User: What surface does this 81-residue minibinder cover on its target, a DUF2487 domain-containing protein from Bacilli?

Target: MNFIVKDVEQFQAQKQFIDTAIVPLVHLDFSDQGMKQSSSASEYLMTLTNFIEQQFKGRLLLFPPFSYTMGSKSDTMPATLEKELKEAGFKAVVFITCDHSWTEYKEYLNIIWLPAIPLESMDQAVKQRILEDQLKQVIPTFTKIWI

Starting binder: QKFFFRKFTKKEAKAFLKFYSAFIKYLFEDEDEFVAMLRSPDFTKEDFKDFLEKLLKENGLGDIDPELFVDVFWDQFFGYQ

Reply: It covers the target's strand and loop from Trp113 to Met122, a largely nonpolar stretch, along with parts of the surrounding helices. Every structure and binding change here is a computational prediction, not an observation.

User: Is p.Leu17Val a gain, a loss or neutral for binding?

Reply: Neutral, as predicted. In the binder's first helix, the shorter valine loses target Val126 but still touches Arg129 and Ile130, which apparently suffices. Leucine stays.

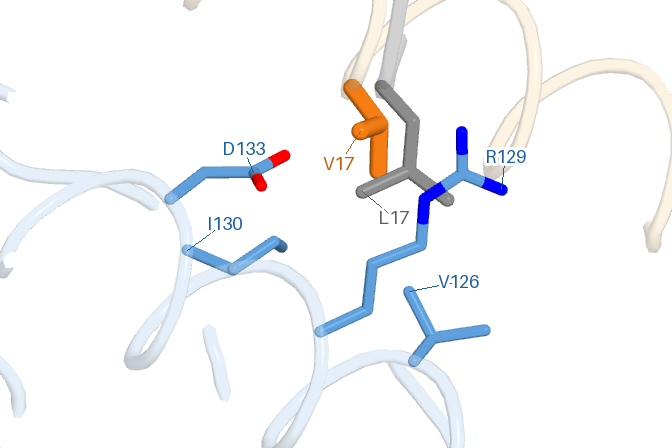
p.Leu17Val near target Val126, Arg129 and Ile130, with the old side chain gray, the new one orange and target residues blue. Here and below, any dashes link polar atoms that lie close in one sampled model; the text counts only contacts that most of the models share.

User: What verdict would you give p.Arg6Asn?

Reply: Unfavourable; predicted binding goes down. This binder loop residue hydrogen-bonds to target Ser121 through its backbone either way, so the contacts don't explain the drop.

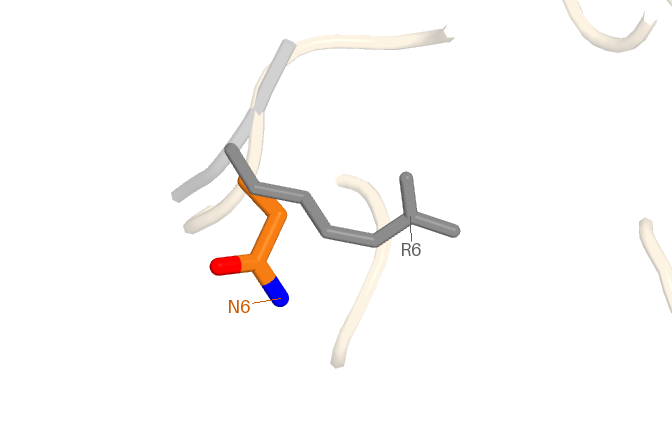
p.Arg6Asn, with no target residue close enough to draw.

User: Does p.Lys7Leu damage the interface?

Reply: Yes, predicted binding suffers. The binder's loop lysine hydrogen-bonds to the backbone of target Glu120. Leucine cannot, although it keeps Ser121 and adds Met122. Contacts also shift elsewhere, leaving the cause uncertain.

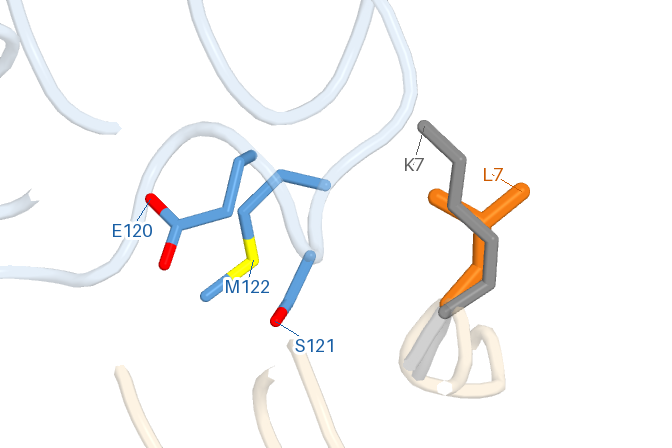
p.Lys7Leu beside target Glu120, Ser121 and Met122.

User: Is p.Gln76Leu harmful or helpful?

Reply: Harmful, in the model. From the binder's third helix, glutamine hydrogen-bonds to the backbone of target Ala116. Leucine touches Ala116 and Pro118, but probably leaves that backbone group without a polar partner.

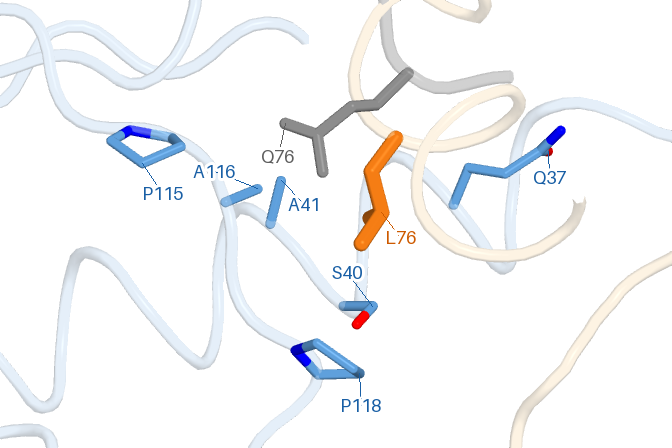
p.Gln76Leu near target Pro115, Ala116 and Pro118.

User: How does p.Lys7Thr + p.Tyr20Thr fare against the running best?

Reply: It is predicted to fare about equally, so neither is kept. Binder Thr7 only grazes target Ser121. In the first helix, Thr20 retains target Ile117 but lacks tyrosine's hydrogen bonds to Tyr44 and Gln134. New nonpolar contacts elsewhere may compensate. The Glu120 bond disappears here too, so its loss alone hardly explains the Leu7 result.

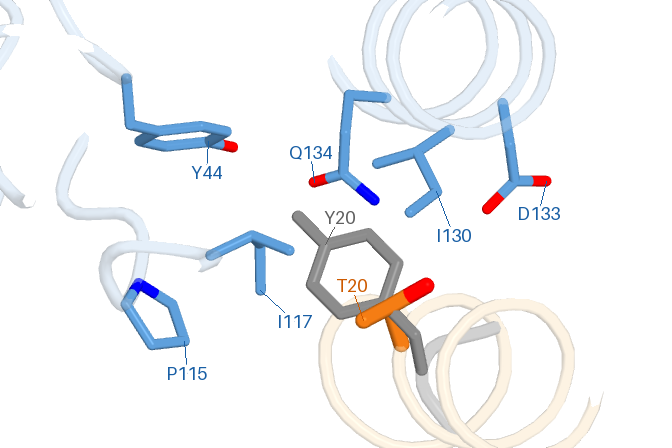
p.Tyr20Thr near target Tyr44, Ile117 and Gln134.

User: Evaluate p.Phe73Tyr: better binder, worse or equivalent?

Reply: A better binder, by prediction, and the new running best. The ring in the binder's third helix still rests against target Pro115, while the added hydroxyl hydrogen-bonds to the Ala116 backbone. Gaining a polar bond without giving up the ring probably accounts for it. Binder Tyr20 also gains a bond to the target's Pro115 backbone.

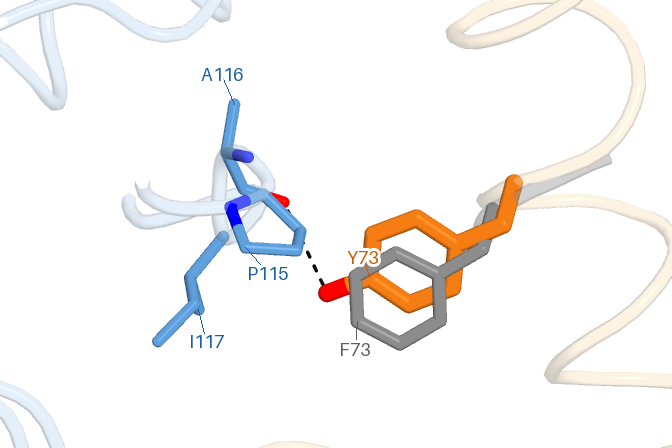
p.Phe73Tyr beside target Pro115, Ala116 and Ile117.

User: How would you label p.Phe77Arg: gain, loss or neutral?

Reply: A large predicted loss. The phenylalanine in the binder's third helix nestles against target His100, Trp113 and Pro115, whereas arginine merely brushes His100. A flexible, charged chain seems ill suited to this ring-lined patch. Binder Arg39 also loses its salt bridge to target Glu104, and binder Gln76 its bond to Ala116.

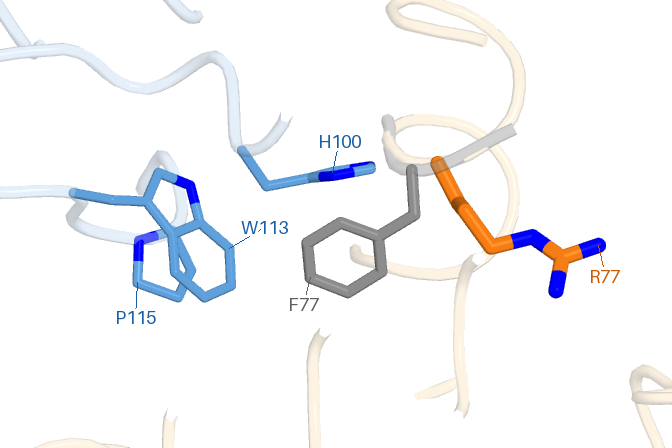
p.Phe77Arg near target His100, Trp113 and Pro115.

User: What is your verdict on p.Ala13Gln?

Reply: Favourable; computed binding goes up, and it joins Tyr73 in the running best. Alanine in the binder's first helix scarcely reaches target Met122 and Val126. Glutamine lies against both and hydrogen-bonds to the Asp123 backbone, so its length and polar tip probably both help.

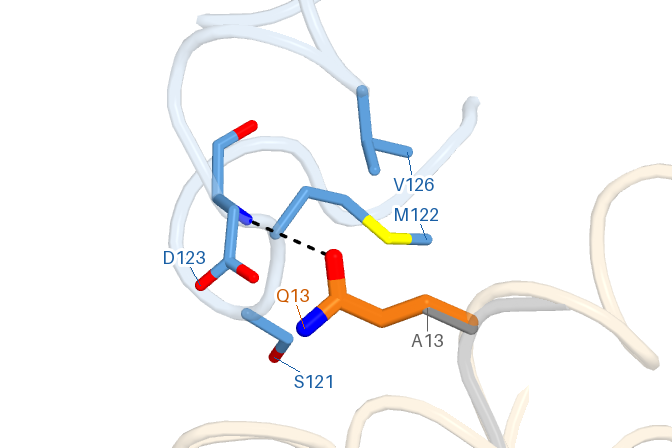
p.Ala13Gln beside target Met122, Asp123 and Val126.

User: Would p.Ile24Thr damage the interface?

Reply: Yes, binding is expected to suffer. Isoleucine in the binder's first helix leans on target Gln137, and threonine hydrogen-bonds to it instead. That bond, which competes with water, may not repay the lost nonpolar bulk.

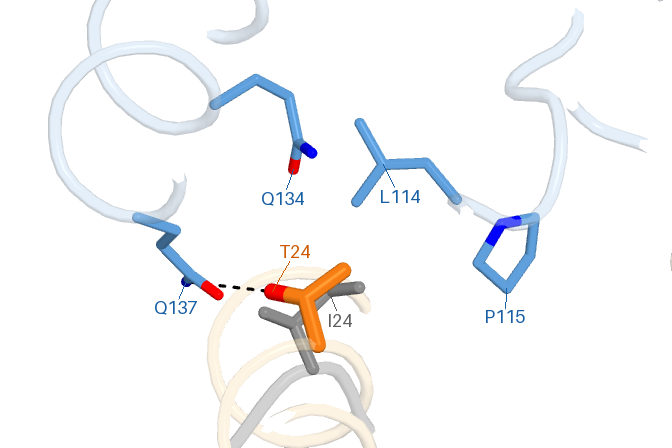
p.Ile24Thr near target Pro115 and Gln137.

User: Does p.Tyr20Val + p.Leu38Ile help or harm the complex?

Reply: Neither; the prediction is roughly neutral, and the pair is dropped. Binder Val20 keeps target Ile117 but forfeits hydrogen bonds to Gln134 and the Pro115 backbone. Binder Ile38 touches target His100 as leucine does. New bonds from binder Ser21 to target Asp133 and Gln137 may offset the losses.

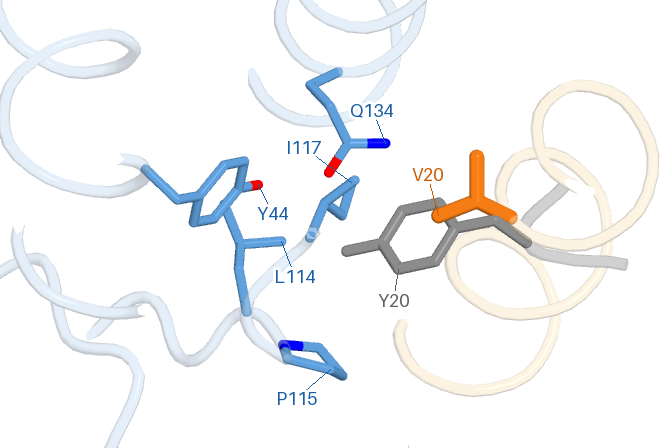
p.Tyr20Val near target Pro115, Ile117 and Gln134.

User: How does p.Lys25Arg compare with the running best?

Reply: It fares about equally in the model. Neither side chain at this spot in the binder's first helix keeps steady contact with the target, and the charge is unchanged. Lysine stays.

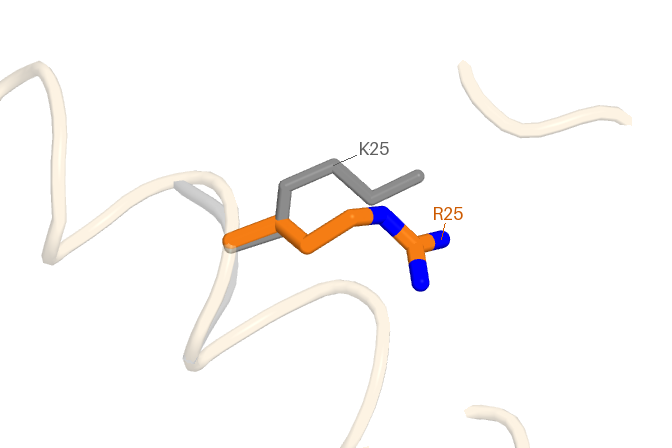
p.Lys25Arg, with no target residue close enough to draw.

User: Is p.Phe4Leu + p.Phe69Pro a better, worse or equivalent binder?

Reply: A better predicted binder, and both replacements enter the running best. In the binder's opening loop, Leu4 gives up phenylalanine's contact with target Gln37 and a backbone bond to Ser121. Position 69, in the binder's third helix, has no lasting target contact before or after. The contacts don't explain the gain, and neither replacement can be credited alone.

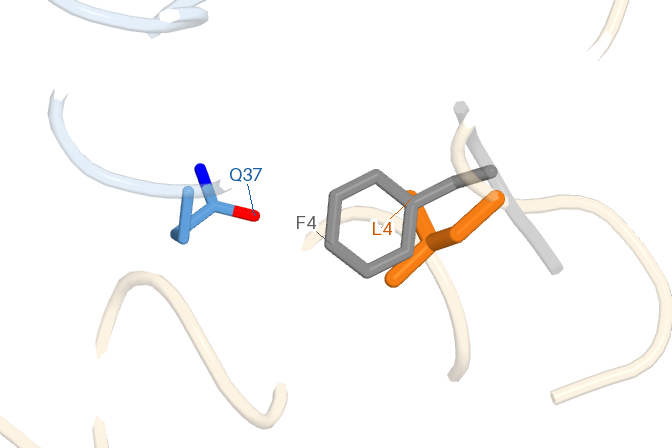
p.Phe4Leu near target Gln37.

User: Gain, loss or neutral for p.Leu38Ile alone?

Reply: Neutral, the model says, so leucine stays. Both isomers reach target His100 from the binder's first helix, suggesting that either branching pattern fits.

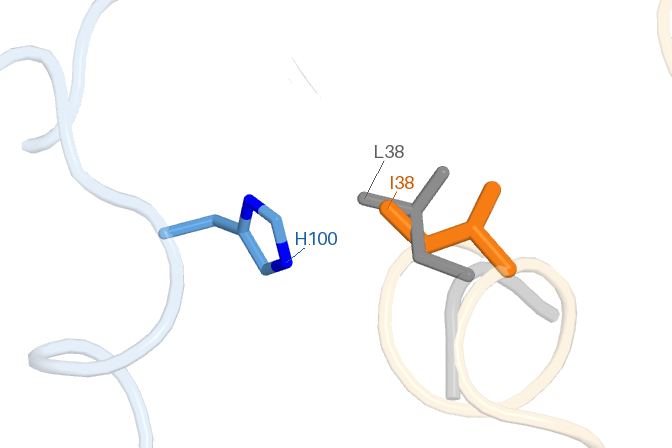
p.Leu38Ile beside target His100.

User: What verdict does p.Phe23Lys get?

Reply: Strongly unfavourable; predicted binding falls sharply. Phenylalanine in the binder's first helix covers target Pro115. With lysine, the model cannot place the binder reliably, so no new contacts can be described. Putting a charge against that nonpolar ring is a plausible cause.

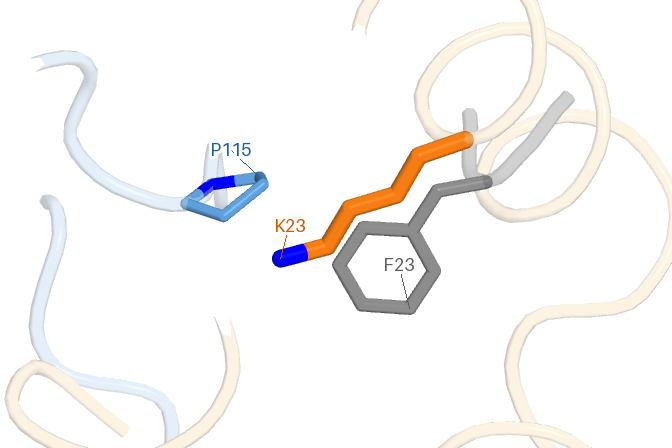
p.Phe23Lys near target Pro115.

User: Is the interface damaged by p.Tyr80Trp?

Reply: No, predicted binding holds. Near the binder's end, tyrosine skims target Asp29, Ser31, Gln33 and Gly34, while tryptophan settles against His27 and Met70. The larger ring finds different neighbours without evident benefit, so tyrosine stays.

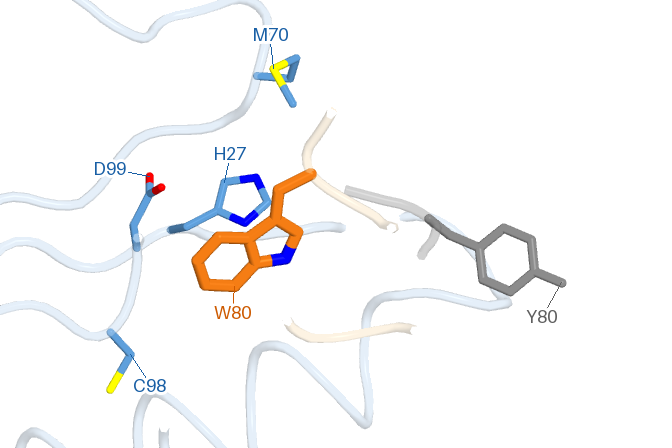
p.Tyr80Trp near target His27 and Met70, with the old binder laid onto the new pose.

User: Is p.Gln13Phe + p.Gln81Leu helpful or harmful?

Reply: Very harmful, by prediction, with no dependable binding pose. Binder Gln13 hydrogen-bonds to both the backbone and side chain of target Asp123, which phenylalanine cannot do. The binder's terminal Gln81 only grazes target Met70. Position 13 is therefore the likelier cause, though the pair doesn't isolate it.

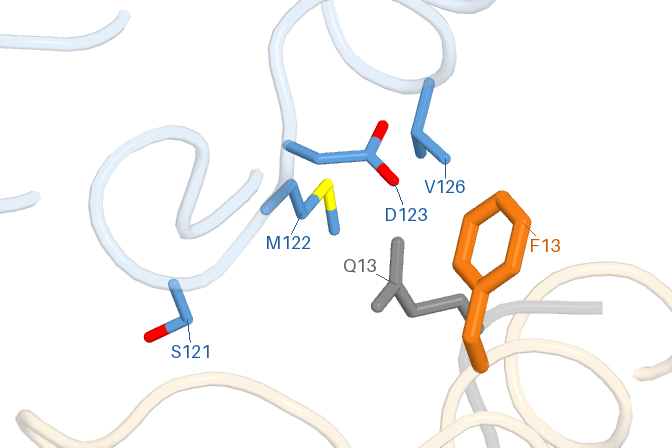
p.Gln13Phe near target Met122, Asp123 and Val126.

User: Which design is best overall, and what does this target want?

Reply: The best carries p.Phe4Leu + p.Ala13Gln + p.Phe69Pro + p.Phe73Tyr. It is predicted to bind far better than the start, with a confidently modelled interface.

Final binder: QKFLFRKFTKKEQKAFLKFYSAFIKYLFEDEDEFVAMLRSPDFTKEDFKDFLEKLLKENGLGDIDPELPVDVYWDQFFGYQ

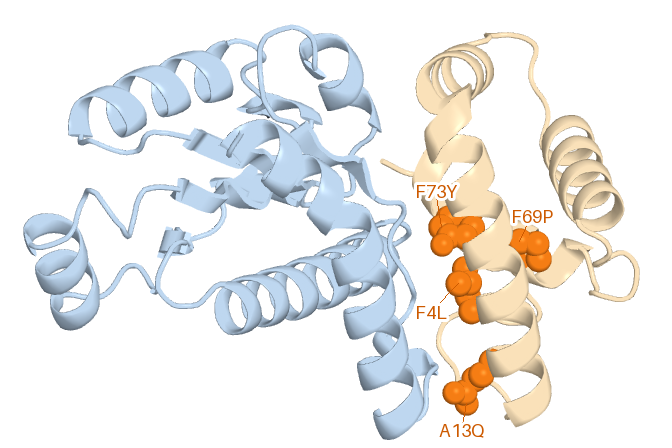
The final complex, with the target pale blue, the binder pale orange and the side chains that differ from the start as orange spheres.

The predictions favor a nonpolar core over target Trp113 and Pro115, with aromatic rings at binder positions 23 and 77 and isoleucine at 24. Around it, they favor polar tips that reach the target's backbone: binder Tyr73 and Gln76 to Ala116, and Gln13 to Asp123. Binder Arg6 and Lys7 are worth keeping, and Leu4 with Pro69 is favored as a pair, though the reasons are unclear.

Binder positions 17, 25, 38 and 80 tolerate similar side chains, and position 20 tolerates smaller ones, at least in the combinations tried. The predictions argue against putting charge into the core, swapping nonpolar bulk for a small polar group at 24, or replacing the glutamines that bond to the target's backbone with greasy side chains.